# An antibody against an XRE family regulator

How can an antibody hold a surface where charged side chains, exposed backbone and aromatic rings lie side by side? Polar groups need partners to replace the water they lose, while rings favor close nonpolar company. That was the problem posed by this XRE family transcriptional regulator from Bacillaceae.

The target: MLFTIGQSLRMLRFKKNLTQLEVARNIGISVNSLSRYENDERFPKKKVIEKLADFYGVEVNQILINAYTSEENGEGMN

The starting antibody Fv: VH: EVQLVESGGGLVQPGGSLRLSCAASGFTFSDYFMSWVRQAPGKGPEWVANIFQDGSNKHYVDSVKGRFTISRDNAKNSLYLQMNSLRAEDTAVYYCARLLNVFLPIRYWGQGTLVTVSS VL: DIQMTQSPSSLSASVGDRVTVTCRASEFDYNFLNWYQQKPGKAPKVLIYAADKLQSGVPSRFSGSGSGTDFTLTISSLQPEDFATYYCQQVESIPTTFGQGTKLEIK

A model of the two together, with the target as the first chain:
């Protein structure tokens, strides 16, 4: 199964056993913004992706690669 | 080959209800987001709703919230749109669409089914 | 919500012409912008994604460009089969939104 950026972010938060409020407060964004990112309602700004990667202790490319492994090929499937 | 076939369109009075279906084949249905996109006569397309692979999350355009419900049955390879409290502005061709990701283009569309809401 | 404004709303051109269509977003952080071609009675067909990437199977006479909020679809040498309506679409934010369309007609 291919993961979206929202699904990847939700998995990272779950691994840390944190609420959306706790994460949002830590990186300086609203809970509503984080909720929209995790639900694939809005693609996060680059700076927000960087803050999330730093907070979760992962590389930015790990978030983007996991979320978009087939994206570079368009709908590059079947 | 990927196929999406919509059905259930027709003429309905304002305030009425209609249920659209989309039969999918040629791919593993449960691996994909599905979407409804509509196009009013002479107008551009308008995204209506998304549903995630397992039905766990859904998105709607504001104009249909509370009136339309997107659902899927992965055992039947089918996507549905329940439309209640229909209005004249809901008149459009409704397309079933397959999405790998909500941030990517729609490559696969059905042929559409016409919904006309008129007295 | 991100609004997409296309121009022109229609244009006439001859086979062999170079044609450009523009699309402007009310706000935009990325290049998640698609271009579609639609012929009467048919569903739209994607031509360009991510502003400038050509979809597999689409002729190389189609190209996309742009950044920020302003984007352009170019047809370098118009063919008879290119007479259609063209739409841009942003997919950066829900609701994803399409432009109102540009109808390309034979002169």
């Amino acid at each position: 199964m291919l993961f979206t950026i929202g699904q990847s972010l939700r998995m990272l938060r779950f691994k840390k056993n944190l609420t959306q409020l706790e994460v949002a407060r830590n990186i300086g964004i609203s809970v509503n913004s984080l909720s929209r990112y995790e639900n694939d309602e809005r693609f996060p700004k680059k700076k927000v992706i960087e803050k999330l990667a730093d907070f979760y202790g992962v590389e930015v490319n790990q978030i983007l690669i996991n979320a978009y492994t087939s994206e570079e090929n368009g709908e590059g499937m079947n | 080959e990927v196929q999406l076939v919509e059905s259930g369109g027709g003429l309905v009075q304002p305030g009425g209800s209609l249920r659209l279906s989309c039969a999918a084949s040629g791919f593993t249905f449960s691996d994909y987001f599905m979407s409804w996109v509509r196009q009013a006569p002479g107008k551009g397309p308008e995204w209506v709703a998304n549903i995630f692979q397992d039905g766990s999350n859904k998105h709607y355009v504001d104009s249909v919230k509370g009136r339309f419900t997107i659902s899927r049955d992965n055992a039947k390879n089918s996507l549905y749109l329940q439309m209640n409290s229909l209005r004249a502005e809901d008149t459009a061709v409704y397309y079933c669409a397959r999405l790998l990701n909500v941030f990517l283009p729609i490559r696969y569309w059905g042929q559409g089914t016409l919904v006309t809401v008129s007295s | 919500d991100i609004q997409m404004t296309q121009s022109p709303s229609s244009l006439s051109a001859s086979v062999g012409d170079r044609v450009t269509v523009t699309c402007r977003a009310s706000e935009f952080d990325y290049n998640f912008l698609n271009w579609y071609q639609q012929k009467p009675g048919k569903a739209p067909k994607v031509l360009i994604y991510a502003a400038d990437k050509l979809q597999s199977g689409v002729p190389s006479r189609f190209s996309g460009s742009g950044s920020g909020t302003d984007f352009t679809l170019t047809i370098s040498s118009l063919q008879p089969e290119d007479f259609a309506t063209y739409y841009c679409q942003q997919v950066e934010s829900i609701p994803t939104t399409f432009g109102q369309g540009t109808k390309l007609e034979i002169k």

All structures and binding effects here came from computational prediction, not from experiment. Residues are numbered sequentially along each chain, and each design was compared with the template, the best design up to that point.

## The heavy-chain loops and the light-chain rim

We begin with heavy-chain Val102Pro, in CDR-H3, where valine rested against the target's Asp40. Predicted binding remained comparable. Proline kept that contact, apparently an adequate substitute here, though heavy-chain Leu104 left the target's Glu71. The template stayed.

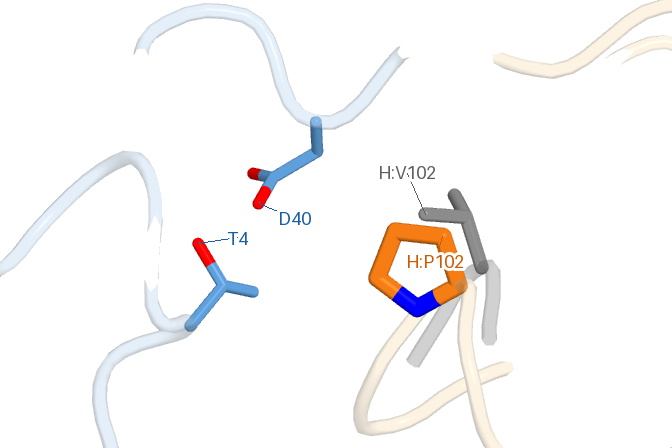
Heavy-chain Val102Pro near the target's Thr4 and Asp40, with the old side chain gray, the new one orange and target residues blue. The close-ups each come from a single predicted structure, whose polar contacts are dashed; only those that persist from model to model count as bonds in the text.

The next design combined heavy-chain Gln53Tyr/Asn57Lys with light-chain Ile94Leu. On the target, Gln53 had touched Met1, Asn57 had grazed Asn39, and Ile94 had made backbone hydrogen bonds with Arg36 and Glu41. The modelled interaction gained strength, and this became the template. Tyr53 added a hydrogen bond to Gln7 and Lys57 one to Asn39, while Leu94 preserved the old contacts. Longer polar reach may have helped, but no mutation was tested separately.

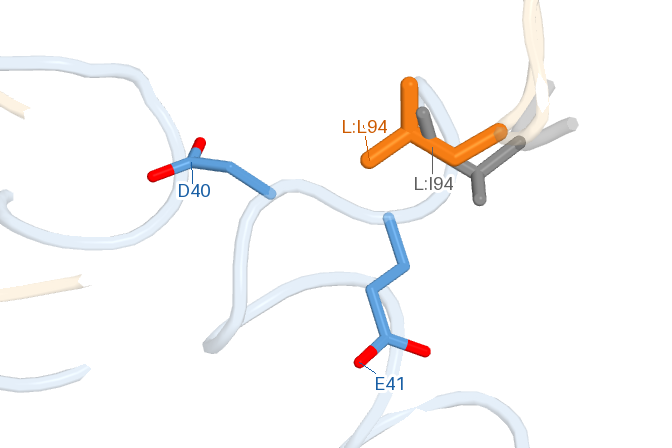
Light-chain Ile94Leu beside the target's Asp40 and Glu41.

Light-chain Ser56Arg changed a CDR-L2 residue that only brushed the target's Glu75. Predicted affinity was maintained. Arginine merely skimmed Gly74 and formed no salt bridge, so the template stood.

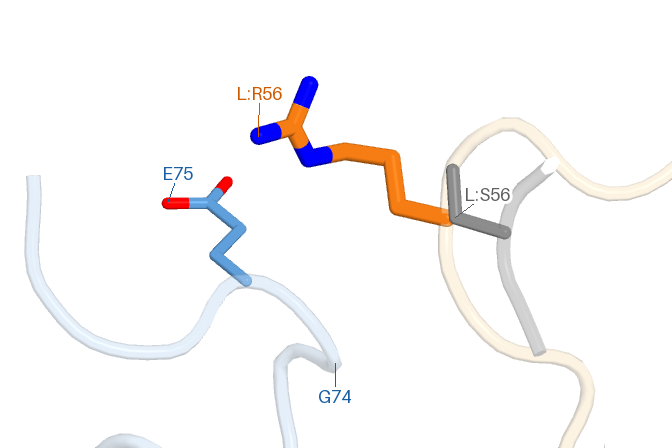
Light-chain Ser56Arg near the target's Gly74 and Glu75.

Light-chain Ser56Lys replaced the same serine at the edge of Glu75. It was predicted to bind as well as the template, which was kept. Lysine just reached the target's Asn78, suggesting that this position was too peripheral for a charge to matter.

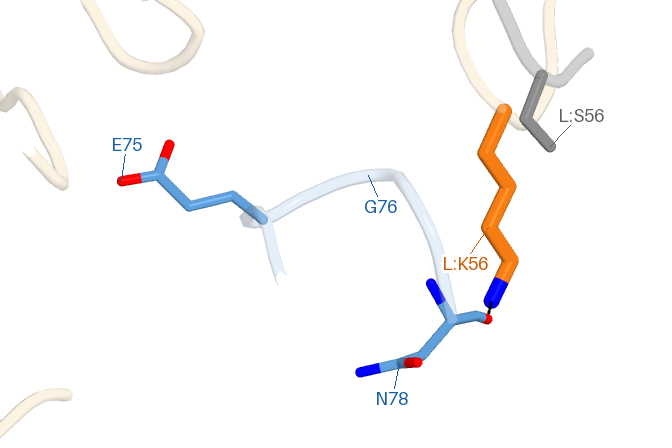
Light-chain Ser56Lys near the target's Glu75, Gly76 and Asn78.

## Around the target's Thr4 and Asp40

Heavy-chain Phe52Tyr added a hydroxyl to a CDR-H2 ring lying against the target's Thr4 and Asp40. This design was expected to bind more avidly, and it became the template. The ring kept both contacts and the hydroxyl hydrogen-bonded to Asp40. Giving that carboxylate a partner probably outweighed the loss of heavy-chain Lys57's packing against Asn39.

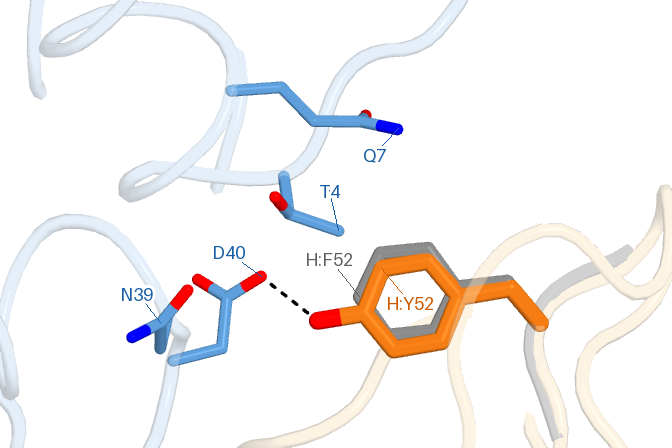
Heavy-chain Phe52Tyr among the target's Thr4, Gln7, Asn39 and Asp40.

Then came heavy-chain Tyr52Ile/Asn101Gly with light-chain Phe32Leu. Tyr52 had held the target's Thr4 and Asp40, Asn101 had touched Thr4 and bonded to the Phe3 backbone, and Phe32 had leaned on Phe43. Predicted binding deteriorated sharply. The model could not place the antibody reliably, leaving no contacts to interpret. Removing aromatic surface and hydrogen-bonding groups together was plausibly too much.

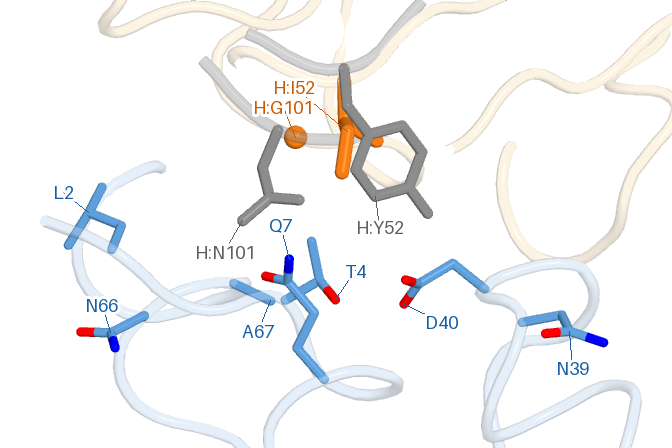
Heavy-chain Tyr52Ile/Asn101Gly, with the target's Leu2, Thr4, Asn39, Asp40 and Ala67.

## CDR-H3 and the target's two ends

Heavy-chain Pro105Arg replaced a residue with no lasting target contact. The computed interaction gained strength, making this the template. Arginine lay against the target's Glu75 and hydrogen-bonded to the backbone of Gly74, Glu75 and Gly76. Nearby, heavy-chain Leu104 reached Met77 and Arg107 bonded to the Asn73 backbone. A long, positive hydrogen-bond donor seemed well suited to this acidic tail and its exposed carbonyls.

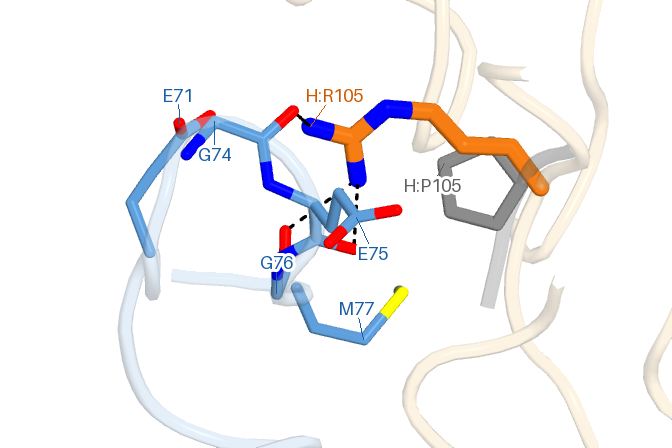
Heavy-chain Pro105Arg beside the target's Gly74, Glu75, Gly76 and Met77.

Heavy-chain Asn101Arg altered a residue that now touched the target's Ala67 and hydrogen-bonded to Tyr68 and the Phe3 backbone. Predicted affinity decreased. Arginine bonded to the Leu2 backbone instead and still touched Tyr68, but heavy-chain Tyr52 and Val102 slipped off Thr4. The compact amide probably fitted these surroundings better.

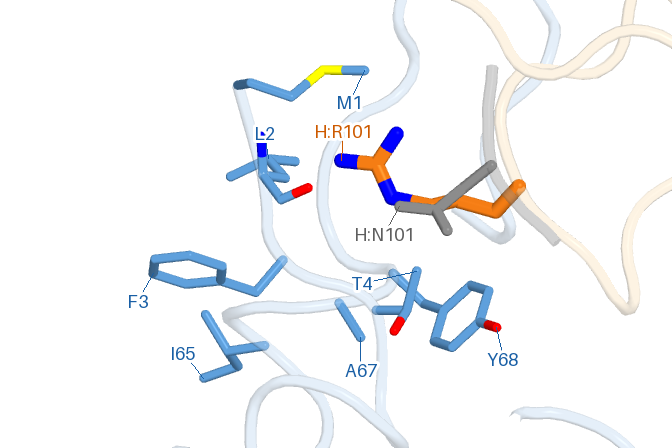
Heavy-chain Asn101Arg among the target's Leu2, Phe3, Thr4, Ala67 and Tyr68.

Heavy-chain Asn101Arg/Val102Pro was next joined by light-chain Thr96Tyr. Asn101 had linked the target's Phe3 and Tyr68, Val102 had touched Thr4 and Asp40 and made a backbone hydrogen bond to Tyr68, and Thr96 had no stable contact. The design was predicted to bind equally well, leaving the template in place. Arg101 again turned to Leu2, Pro102 kept valine's contacts, and Tyr96 stayed clear of the target. Heavy-chain Tyr52 gained a bond to the Asn39 backbone, but the contacts did not clearly explain why arginine was tolerated here.

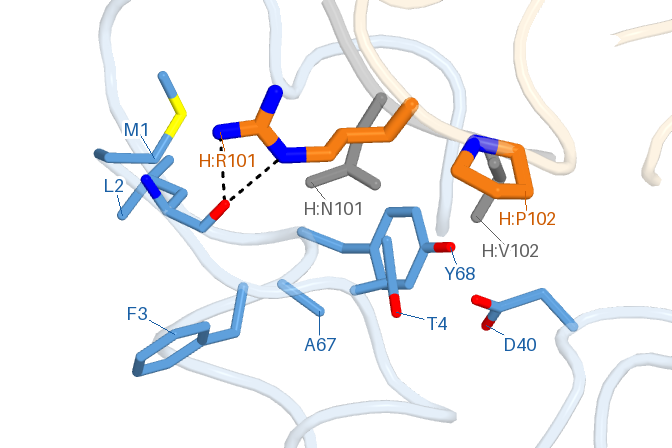
Heavy-chain Asn101Arg/Val102Pro near the target's Leu2, Thr4, Asp40 and Tyr68.

Heavy-chain Val102Pro then returned alone, with valine now engaging the target's Thr4, Asp40 and Tyr68. It was expected to bind less avidly than the template. Proline retained only Asp40. Since it had been neutral in other settings, its cost apparently depended on whether the surrounding loop could preserve valine's contacts.

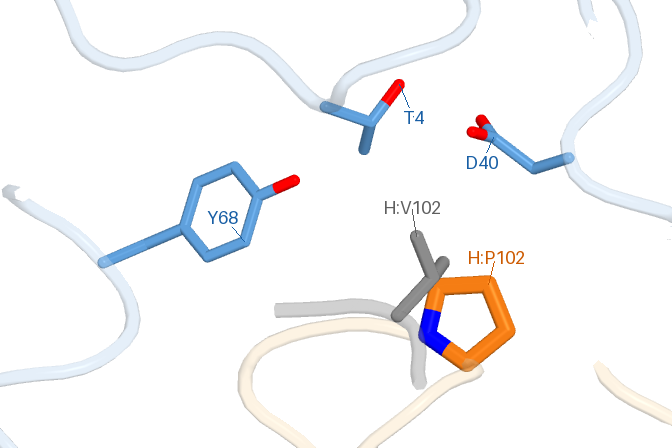
Heavy-chain Val102Pro with the target's Thr4, Asp40 and Tyr68.

Another design paired heavy-chain Asn101Arg/Arg107Asp with light-chain Glu92Leu. Asn101 had bonded to the target's Phe3 and Tyr68, Arg107 had held the stretch from Asn73 to Glu75, and Glu92 had paired backbones with Phe43. Modelled binding deteriorated greatly. The antibody shifted, Asp107 disengaged, and heavy-chain Arg98 lost its salt bridge to Glu75. Arg101 bonded to the Leu2 and Phe3 backbone, while Leu92 kept its backbone bond and touched Arg42. Repulsion between aspartate and the acidic tail was a plausible cause, though not an isolated one.

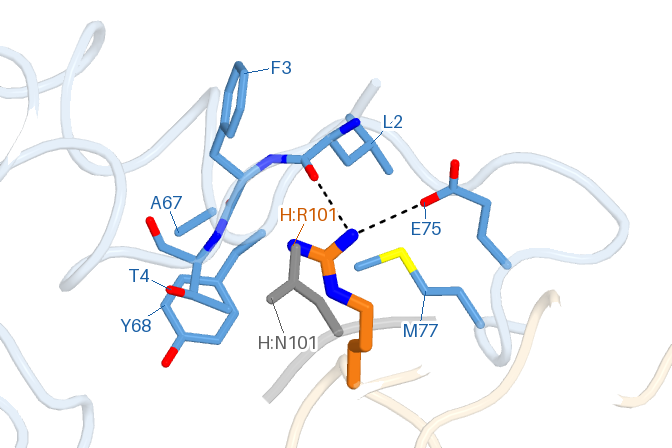
Heavy-chain Asn101Arg near the target's Leu2, Phe3, Thr4 and Tyr68.

## Around the target's Asp40, Phe43 and Tyr68

Heavy-chain Leu104Ser came with light-chain Asn31Asp/Glu92Leu. Leu104 had nestled against the target's Tyr68 and Met77, Asn31 had no persistent contact, and Glu92 had bonded to the Phe43 backbone. The predicted interaction lost strength. Neither Ser104 nor Asp31 engaged the target, while Leu92 kept the backbone bond and touched Arg42. Lost hydrophobic packing may have contributed, but the mutations could not be separated here.

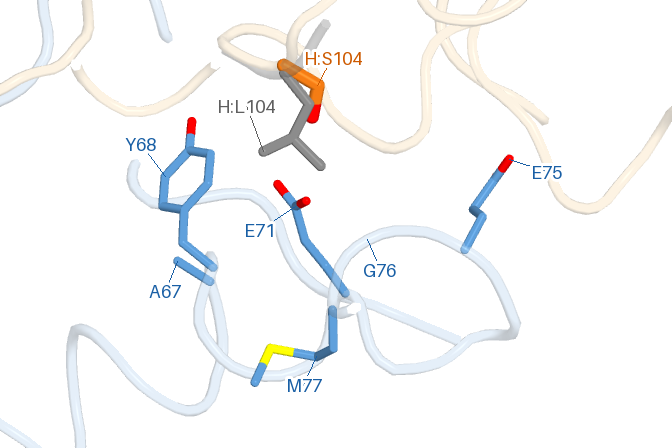
Heavy-chain Leu104Ser near the target's Tyr68, Glu75 and Met77.

Heavy-chain Tyr52Phe removed the hydroxyl bonded to the target's Asp40 from the ring that also touched Thr4. Computed affinity decreased. The packing survived but the hydrogen bond did not. With the earlier forward mutation, this argued that the hydroxyl itself mattered.

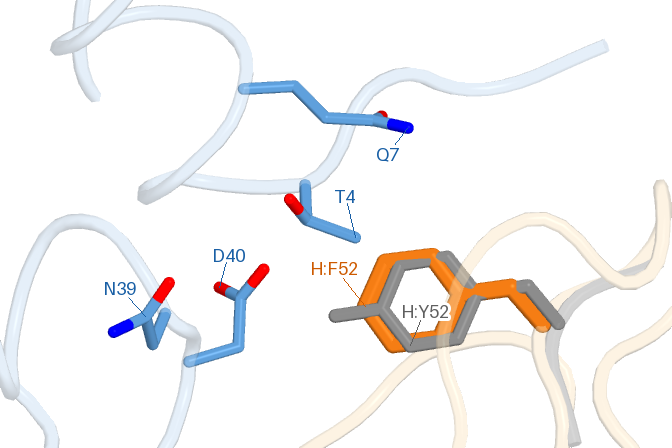
Heavy-chain Tyr52Phe among the target's Thr4, Gln7, Asn39 and Asp40.

Heavy-chain Phe103Gly deleted a ring that spanned the target's Asp40 through Phe43 and reached Tyr68. It was predicted to bind far worse than the template. Glycine made no lasting contact, and neighboring heavy-chain Val102 and Leu104 lost their holds on Tyr68 and Met77, respectively. The ring probably both filled the center of the site and braced the loop.

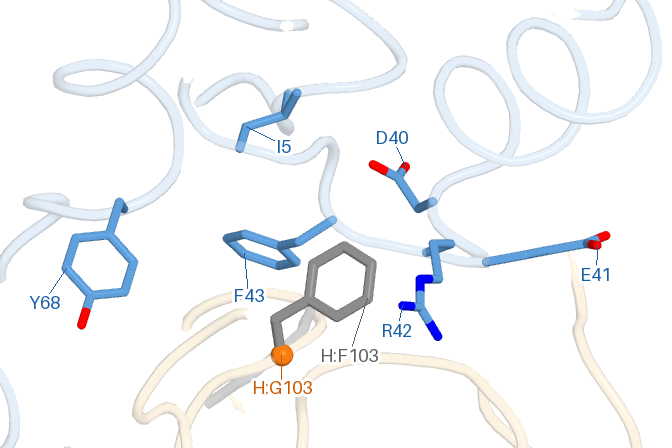
Heavy-chain Phe103Gly with the target's Asp40, Glu41, Arg42, Phe43 and Tyr68.

Heavy-chain Leu104Ser was then made alone, replacing the side chain against the target's Tyr68 and Met77. This design was expected to bind much less avidly. Serine lost both contacts, and heavy-chain Asn101 and Val102 lost their bonds to the Phe3 backbone and Tyr68, respectively. A small polar residue apparently could not cover this greasy patch. Why the earlier combination suffered less was unclear.

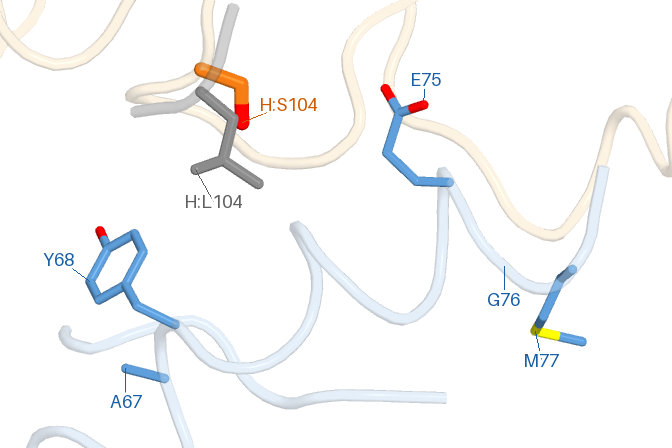
Heavy-chain Leu104Ser beside the target's Ala67, Tyr68 and Met77.

Heavy-chain Phe33Tyr/Val102Pro/Arg107Lys changed a ring on the target's Thr4, the valine touching Thr4, Asp40 and Tyr68, and the arginine along Asn73 to Glu75. Predicted binding deteriorated severely. Tyr33 gained a hydrogen bond to Gln7, but Pro102 kept only Thr4 and Lys107 disengaged. Positive charge alone may not have replaced arginine's backbone bonds, although the blame could not be assigned to one mutation.

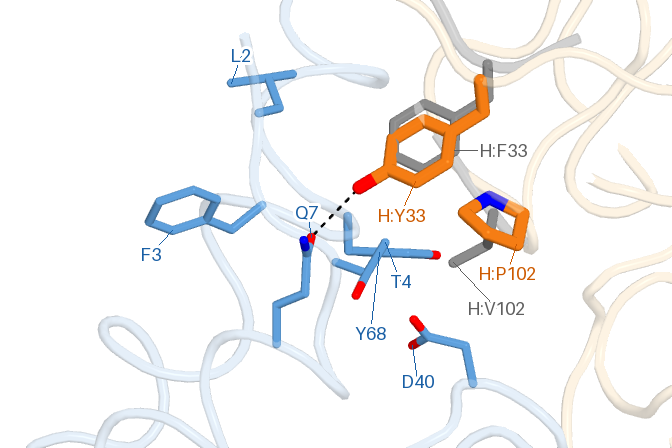
Heavy-chain Phe33Tyr/Val102Pro near the target's Thr4, Gln7, Asp40 and Tyr68.

## The whole interface

The best design carried heavy-chain Phe52Tyr/Gln53Tyr/Asn57Lys/Pro105Arg and light-chain Ile94Leu. It was predicted to bind far better than the starting antibody, with moderate confidence in the modelled interface.

Its sequence: VH: EVQLVESGGGLVQPGGSLRLSCAASGFTFSDYFMSWVRQAPGKGPEWVANIYYDGSKKHYVDSVKGRFTISRDNAKNSLYLQMNSLRAEDTAVYYCARLLNVFLRIRYWGQGTLVTVSS VL: DIQMTQSPSSLSASVGDRVTVTCRASEFDYNFLNWYQQKPGKAPKVLIYAADKLQSGVPSRFSGSGSGTDFTLTISSLQPEDFATYYCQQVESLPTTFGQGTKLEIK

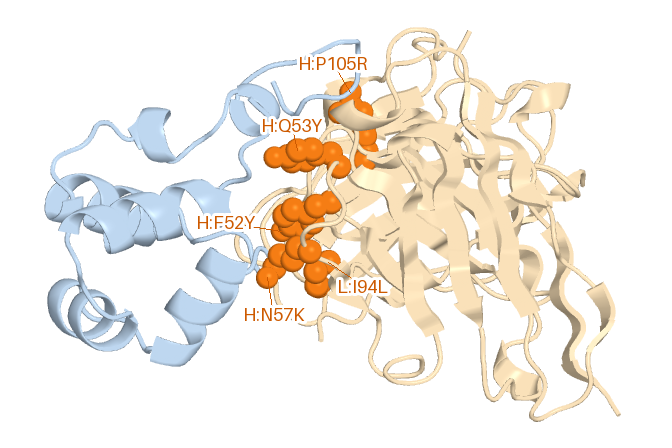
The final complex, with the target pale blue, the antibody pale orange and side chains that differ from the start as orange spheres.

So what did this target want? The predictions favored a hydrophobic center, with heavy-chain Phe103 across the target's Asp40 to Phe43 and Leu104 on Tyr68 and Met77. Around it they favored well-placed hydrogen bonds, from heavy-chain Tyr52 to Asp40 and from Arg105 to the tail's backbone. Heavy-chain Arg98 and Arg107 also met that acidic tail, and compact Asn101 and Val102 were the safer choices beside it. Light-chain Tyr30, Phe32, Glu92 and Leu94 lined the target's Glu41 to Lys46, though their individual worth was not established.

The predictions argued against shrinking heavy-chain 103 or 104, removing the hydroxyl at 52 and, less certainly, replacing Arg107. Positive charge at light-chain 56, which barely reached the target, offered no predicted gain.